Scientist: A tyrosine sits in a loop at this site on the bacterial alkaline-shock protein, near a helix and a strand. How does an antibody Fv fit around it?
The target sequence is MADNIGEIRIADNVVAVVAGVAVEEVSDVSVRSGGLYQDLAKKIQGGMKGINVSILDGRVTIDLRISVRYGVPIHHACNTLQKKVKETVEHITGLFVEAINVRVDTIEL
The starting Fv is VH: QVQLVQSGAEVKKPGASVKVSCKASGYTGNIILDHWVRQAPGQGLEWMGTILYSDGKTNYAQKFQGRVSMTRDTSTSTVYMELSSLRYEDTAVYYCARLELDVEIGKHSNPYRDYIYWGQGTLVTVSS VL: QSVLTQPASVSGSPGQSITISCTGTSSEFGNLDDVSWYQQHPGKAPKLMIYEVSKRASGVSSRFSGSKSGNTASLTISGLQAEDEADYYCFSSRDVVVLVFGGGTKLTVL

Predicted starting complex, target first:
């Protein structure tokens, strides 16, 4: 039983960075705003654009806003992304990912 | 409630060009793809191409590549289709069809909607 | 490059049920998870009837239903009425930047 004396808190932006790495490993999708490496200062200050994380009682919800490449079945690409992000975040952080919510913001033509 | 109003009917000679406009009112989706579809008399629906409203990038059917140009003017909420080097076989009703896409996939819901709103059609007749 | 095949025509009598098929002609269209059906009366723009294989569009009669099996989607119209006489198109949007229509089926109500 964890108590308040030694509780370790994983910051939302750390989980977001881990999720972002996972997104980059999935072909045919990208996080909406300009890639994960374009603006390091923004990543440090507020986490990753297009990735929102909430953590409640060790349960993680991740909201992703993505672009999908032309010619790709959107549902299949989104499901592949969900699996990869869940697996990677759970493996690295040890947290339970309760939900991965994917919103497609645009299509890359 | 999206409404699409197209420009009026046109009569053109072979070799000419036609530019059809499609003015939209309303917006309900995250992604807007404006398609153009034509229908020759007594024939089925034939897809011509698509323009992504947000950035103006296009994807044309191979049959029309080189003769079709699709553009949009965001200040007037209008999309255009221009077909050049007209032939008698280009006589058809031309429809704009707006696909509004709202894709959210999550734990508790999987709404995947593609709403297609159609303009009233524009008859283009190619005649000598 | 049409990959969706429909019969050219079907017919039925008032009160009967009829079914219109839509078959994918390649493996990339063998699983028609996003099939829509459109009704078109002469001189009118197409009207959405069924989306996502089996979901009725708002205001569409429960007499219209959709299903699929393998690479074939089906539109079924029960209790056939005179106003159902129209052309019917299946449509697939696996990639929403390209609209793929079947060749259309003319339904005649005798």
């Amino acid at each position: 039983m964890a108590d308040n004396i030694g509780e370790i808190r994983i910051a939302d932006n750390v989980v977001a960075v881990v999720a972002g790495v996972a997104v980059e490993e999935v072909s045919d999708v990208s996080v909406r705003s300009g890639g994960l490496y374009q603006d390091l200062a923004k990543k440090i200050q507020g986490g990753m654009k297009g990735i929102n994380v909430s953590i409640l009682d060790g349960r993680v919800t991740i909201d992703l806003r993505i672009s999908v490449r032309y010619g790709v079945p959107i549902h299949h690409a989104c499901n592949t992304l969900q699996k990869k992000v869940k697996e990677t975040v759970e493996h690295i952080t040890g947290l339970f990912v309760e939900a991965i919510n994917v919103r497609v913001d645009t299509i890359e033509l | 409630q999206v409404q699409l109003v197209q420009s009026g009917a046109e009569v053109k000679k072979p070799g000419a060009s036609v530019k059809v406009s499609c003015k939209a009112s309303g917006y309900t989706g995250n992604i807007i793809l404006d398609h153009w579809v034509r229908q020759a008399p007594g024939q089925g629906l034939e897809w011509m191409g698509t323009i992504l409203y947000s950035d103006g990038k296009t994807n044309y059917a191979q049959k029309f590549q080189g003769r079709v140009s699709m553009t949009r003017d965001t200040s007037t909420s209008t999309v255009y289709m221009e077909l050049s080097s007209l032939r008698y076989e280009d006589t058809a009703v031309y429809y704009c069809a707006r696909l509004e896409l709202d894709v959210e996939i999550g734990k508790h819901s999987n709404p995947y909607r593609d709403y297609i709103y159609w303009g009233q059609g524009t008859l283009v007749t190619v005649s000598s | 490059q049409s990959v969706l095949t429909q019969p050219a025509s079907v017919s039925g009598s008032p009160g009967q049920s009829i079914t219109i098929s839509c078959t994918g002609t390649s493996s990339e269209f063998g699983n028609l998870d996003d099939v829509s059906w459109y009704q078109q009366h002469p001189g009118k723009a197409p009207k959405l009837m069924i989306y996502e294989v089996s979901k009725r569009a708002s205001g569409v009669s429960s007499r219209f239903s959709g299903s699929k099996s393998g690479n074939t989607a089906s539109l079924t119209i029960s209790g056939l009425q005179a106003e159902d006489e129209a052309d019917y198109y299946c449509f697939s949007s696996r990639d929403v930047v390209v609209l793929v229509f079947g060749g259309g089926t003319k339904l005649t109500v005798l």

Colleague: Structures and binding outcomes here are all computed, not measured. Numbering runs sequentially along the heavy chain (HC) and light chain (LC). That tyrosine, target Tyr70, meets HC Asn59 and LC Val97, while HC CDR3 pairs with the target strand, backbone to backbone.

Scientist: What do HC L33E, V103I and I105L do in round one?

Colleague: HC Leu33 grazes target Ile107. HC Val103 rests on target Ile74 and Val104, and HC Ile105 on target His75 and Cys78; both also make backbone hydrogen bonds. The predicted effect is negative, and no reliable pose emerges. Added charge or reshaped hydrophobic side chains may spoil the fit.

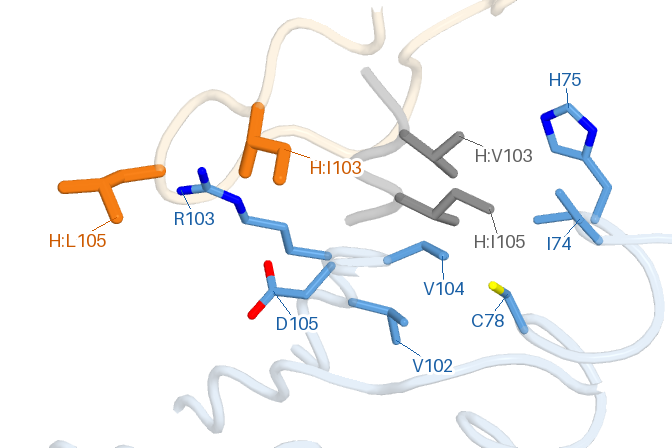
HC V103I and I105L are overlaid on the parent's pose near target Ile74, His75, Cys78 and Val104, with old side chains gray, new ones orange and target residues blue. Each close-up shows one of several predicted models, with close polar atoms joined by dashes; the text counts only contacts that most of the models share.

Scientist: And HC E104Y?

Colleague: HC Glu104 lies against target Arg103. The predicted effect is positive, so this becomes the parent sequence. The tyrosine covers both target Arg103 and Asn101, suggesting that a broad ring suits this surface better than a complementary charge.

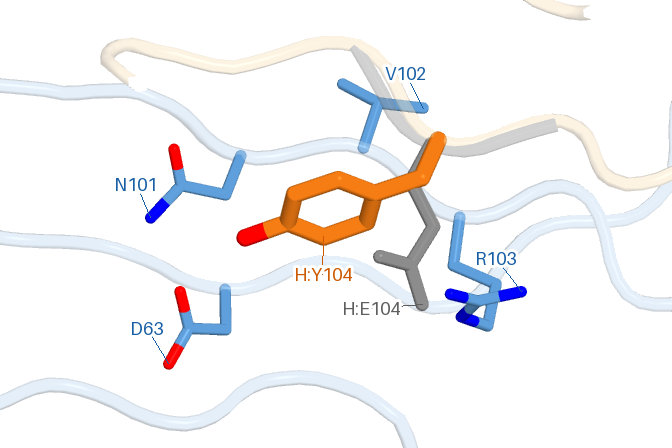
HC E104Y is shown with target Asp63, Asn101 and Arg103.

Scientist: Round three pairs HC N59W with Y104D.

Colleague: HC Asn59 brushes target Tyr70, and HC Tyr104 has the contacts just described. Here the predicted effect is strongly negative, with no dependable pose. Losing the ring could be responsible, as could crowding from tryptophan.

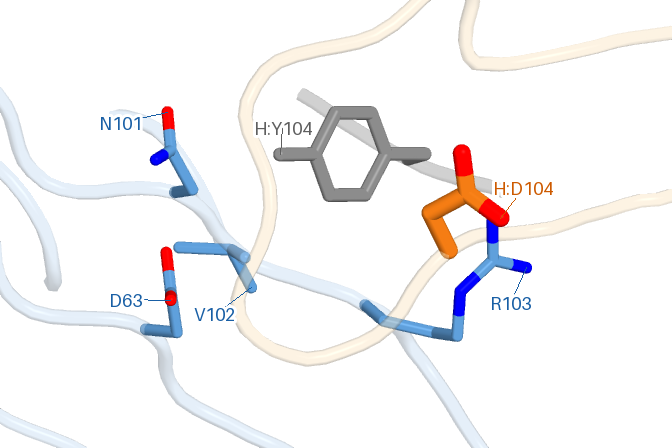
HC Y104D is overlaid on the parent's pose beside target Asn101 and Arg103.

Scientist: What about HC K57D?

Colleague: HC Lys57 leans on target Leu109. This edit has a large negative predicted effect, and the complex has no convincing pose. Aspartate lacks lysine's long hydrocarbon stem and may be repelled by neighboring target Glu108.

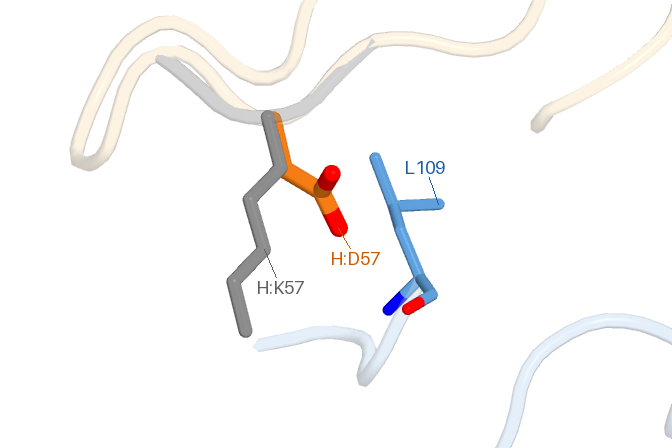
HC K57D is overlaid on the parent's pose near target Leu109.

Scientist: Round five is LC V96G.

Colleague: LC Val96 touches target Ile74. The predicted effect is positive, and the edit carries forward. Glycine makes no lasting contact, and LC Asp95 and Val97 leave target Gly71 and Leu109, respectively. However, HC Leu33 and Thr50 reach target Leu109, and Thr50 also meets target Tyr70. Perhaps a smaller, more flexible residue lets the Fv resettle.

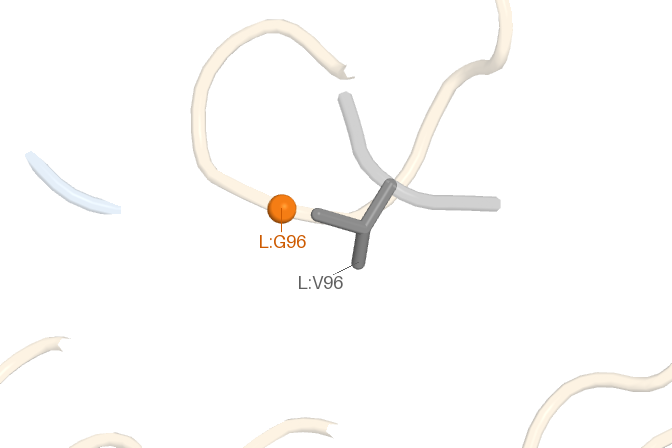
LC V96G is shown with the earlier binder overlaid on the variant's pose and no target residue close enough to draw.

Scientist: How does LC R94N fare?

Colleague: LC Arg94 hydrogen-bonds to the backbone of target Gly71. The predicted effect is neutral, so the parent sequence stays. Asparagine loses that bond and HC Thr50 leaves target Leu109, but LC Asp95 gains a hydrogen bond to target His75, which may compensate.

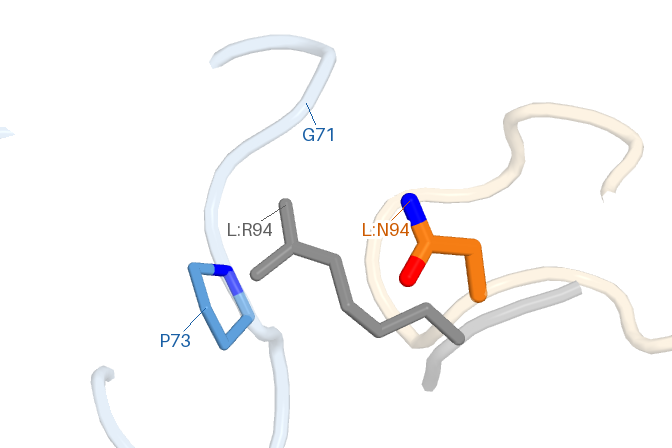
LC R94N is shown near target Gly71 and Pro73.

Scientist: And LC R94P, replacing that same arginine?

Colleague: The predicted effect is negative. Proline only skims target Pro73, HC Thr50 leaves target Leu109, and LC Asp95 leaves target His75. This time nothing seems to make up for the missing hydrogen bond.

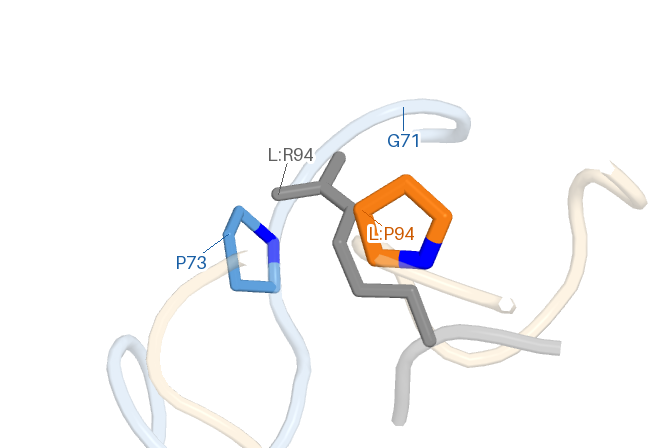
LC R94P is shown near target Gly71 and Pro73.

Scientist: Round eight tries LC V98T.

Colleague: LC Val98 sits against target Gly71. For threonine, the predicted effect is negative. It just grazes target Tyr70, while HC Thr50 loses target Tyr70 and Leu109, and LC Asp95 loses target His75. The shapes are similar, so this spot may prefer a methyl to a hydroxyl.

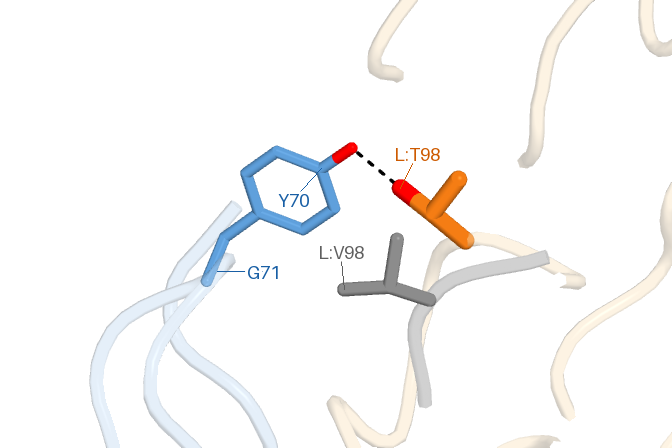
LC V98T is shown beside target Tyr70 and Gly71.

Scientist: What happens with HC V103F, HC I105T and LC V98S together?

Colleague: HC Val103 and Ile105 pair with the backbone of target Val104 and Val102, with Ile105 also against target His75 and Cys78. LC Val98 touches target Gly71. The predicted effect is sharply negative, leaving no trustworthy pose. Extra bulk or lost hydrophobic surface could each contribute.

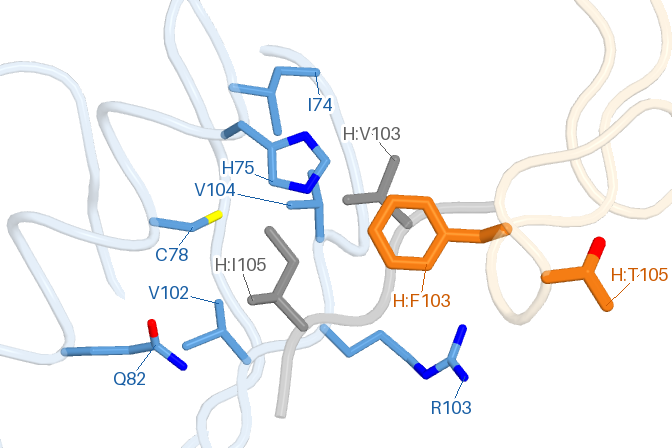
HC V103F and I105T are overlaid on the parent's pose near target Ile74, His75, Cys78 and Val104.

Scientist: Round ten combines HC L52S and LC R94P.

Colleague: HC Leu52 contacts target Leu109, and LC Arg94 bonds to target Gly71. The pair's predicted effect is negative. Serine still reaches target Leu109, but proline has no stable contact. HC Ile31 gains target Ile107, while HC Leu33 and Thr50 lose their contacts around target Leu109 and Tyr70. Either edit could be responsible.

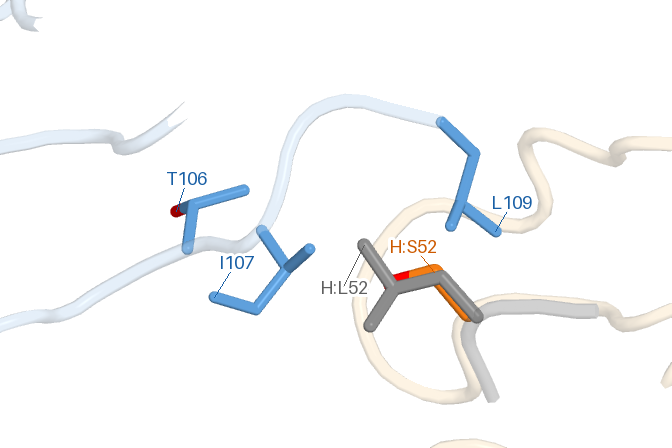
HC L52S is shown with target Thr106, Ile107 and Leu109.

Scientist: And HC L52S with LC E28G?

Colleague: Unlike HC Leu52, LC Glu28 has no consistent target contact. Again the predicted effect is negative. Glycine also makes none, and the same HC Leu33 and Thr50 contacts disappear, casting suspicion on the shared serine.

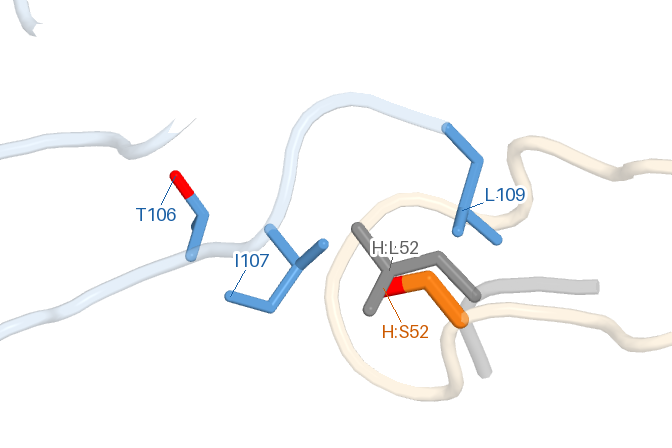
HC L52S is shown in this variant beside target Ile107 and Leu109.

Scientist: What does HC L52S do alone?

Colleague: Replacing just that leucine against target Leu109 has a negative predicted effect. Serine stays in contact, and HC Lys57 gains a salt bridge to target Glu108, but HC Leu33 and Thr50 disengage again. Leucine's hydrophobic bulk probably helps seat this end of the target.

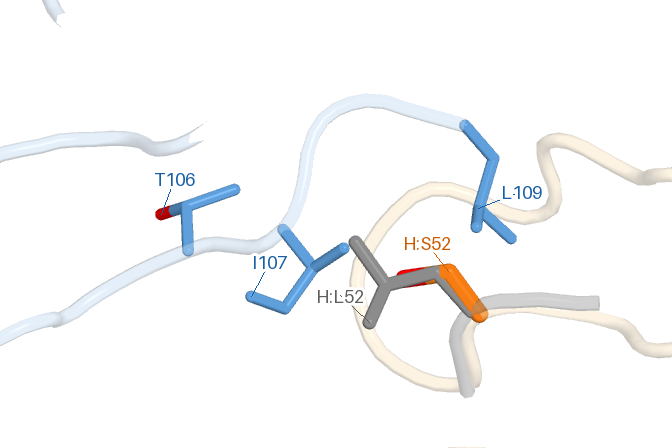
HC L52S alone is shown near target Thr106, Ile107 and Leu109.

Scientist: Round thirteen joins LC D34Y with R94P.

Colleague: LC Asp34 has no lasting target contact, and LC Arg94 bonds to target Gly71. The predicted effect is positive, and both edits enter the parent sequence. The tyrosine lies against target His75. The proline now rests on target Pro73 and makes a backbone hydrogen bond with target Ile74. LC Asp95 bonds to target Gly71 and HC Asn59 to target Tyr70, though the HC Leu33 and Thr50 contacts go. Since proline alone is unfavorable, tyrosine probably supplies the gain or helps proline settle.

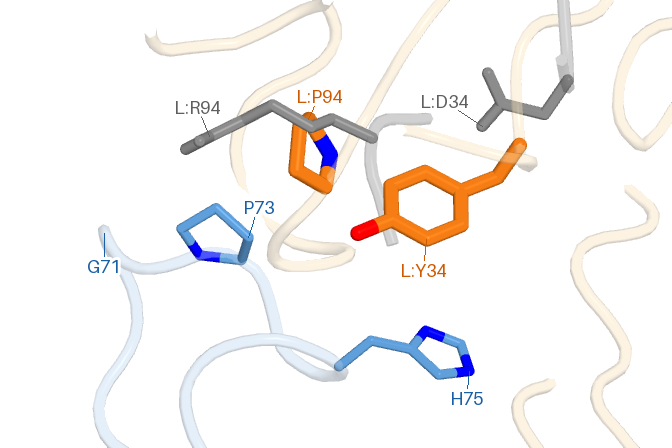
LC D34Y and R94P are shown with target Gly71, Pro73 and His75.

Scientist: What about HC D102E, HC P111I and LC N31G?

Colleague: HC Asp102 forms a salt bridge with target Arg103; the other two residues have no regular target contact. Together they have a positive predicted effect and are kept. Glutamate preserves the bridge, the isoleucine and glycine make no persistent contact, and HC Leu101 gains target Ile107. The loop may shift favorably, but no single edit can take the credit.

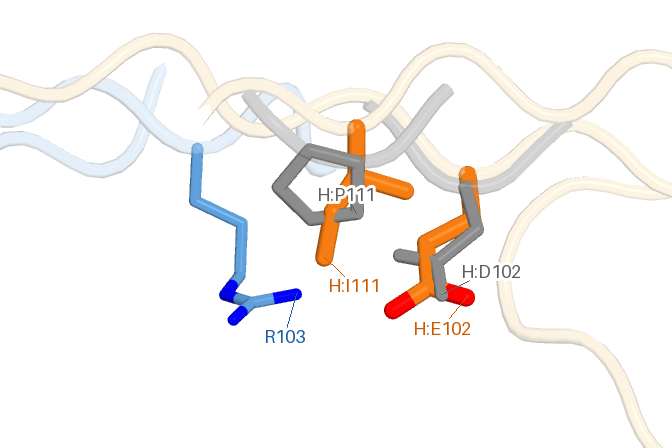
HC D102E and P111I are shown with target Arg103.

Scientist: And HC N59E with V103I?

Colleague: HC Asn59 touches target Tyr70, and HC Val103 touches target Ile74 and Val104. The predicted effect is negative. Both replacements keep those contacts, and glutamate adds a hydrogen bond to target Tyr70, although HC Tyr112 leaves target Ile74. The contacts do not clearly explain the result.

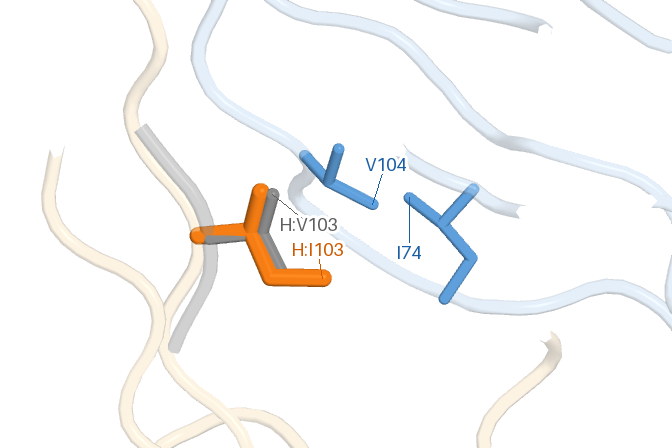
HC V103I is shown beside target Ile74 and Val104.

Scientist: Which design is best overall?

Colleague: The one from round fourteen, carrying HC D102E, E104Y and P111I with LC N31G, D34Y, R94P and V96G. Its predicted interface is confident and far better than the starting one.
Its sequence is VH: QVQLVQSGAEVKKPGASVKVSCKASGYTGNIILDHWVRQAPGQGLEWMGTILYSDGKTNYAQKFQGRVSMTRDTSTSTVYMELSSLRYEDTAVYYCARLELEVYIGKHSNIYRDYIYWGQGTLVTVSS VL: QSVLTQPASVSGSPGQSITISCTGTSSEFGGLDYVSWYQQHPGKAPKLMIYEVSKRASGVSSRFSGSKSGNTASLTISGLQAEDEADYYCFSSPDGVVLVFGGGTKLTVL

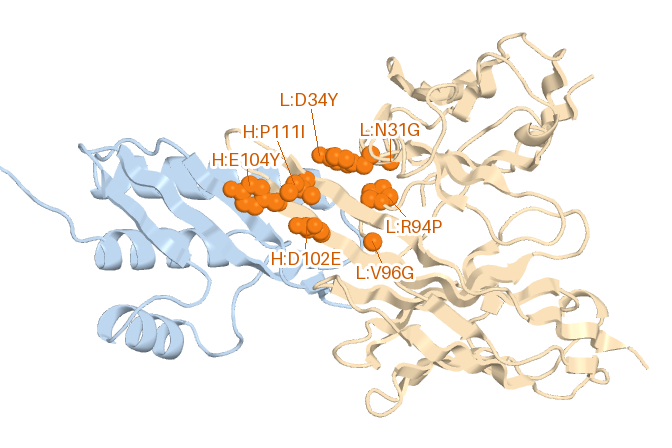
The final complex shows the target in pale blue, the binder in pale orange and changed side chains as orange spheres.

Scientist: So what does this target want from a binder?

Colleague: The predictions favor backbone pairing with target Val102 and Val104, supported by HC Val103 and Ile105 against target Ile74 and Cys78. Target Arg103 suits an aromatic ring at HC 104 and an acid at HC 102, while target Glu98 pairs with HC Lys107. Target Leu109 favors the hydrocarbon surfaces of HC Leu52 and Lys57. Around target Pro73 and His75, the preference is for LC Tyr34 together with Pro94, and glycine at LC 96.

They disfavor aspartate at HC 57, serine at HC 52, threonine at LC 98, and proline at LC 94 without the tyrosine. Every variant altering HC Asn59, Val103 or Ile105 also fares worse, though those edits always come in combination.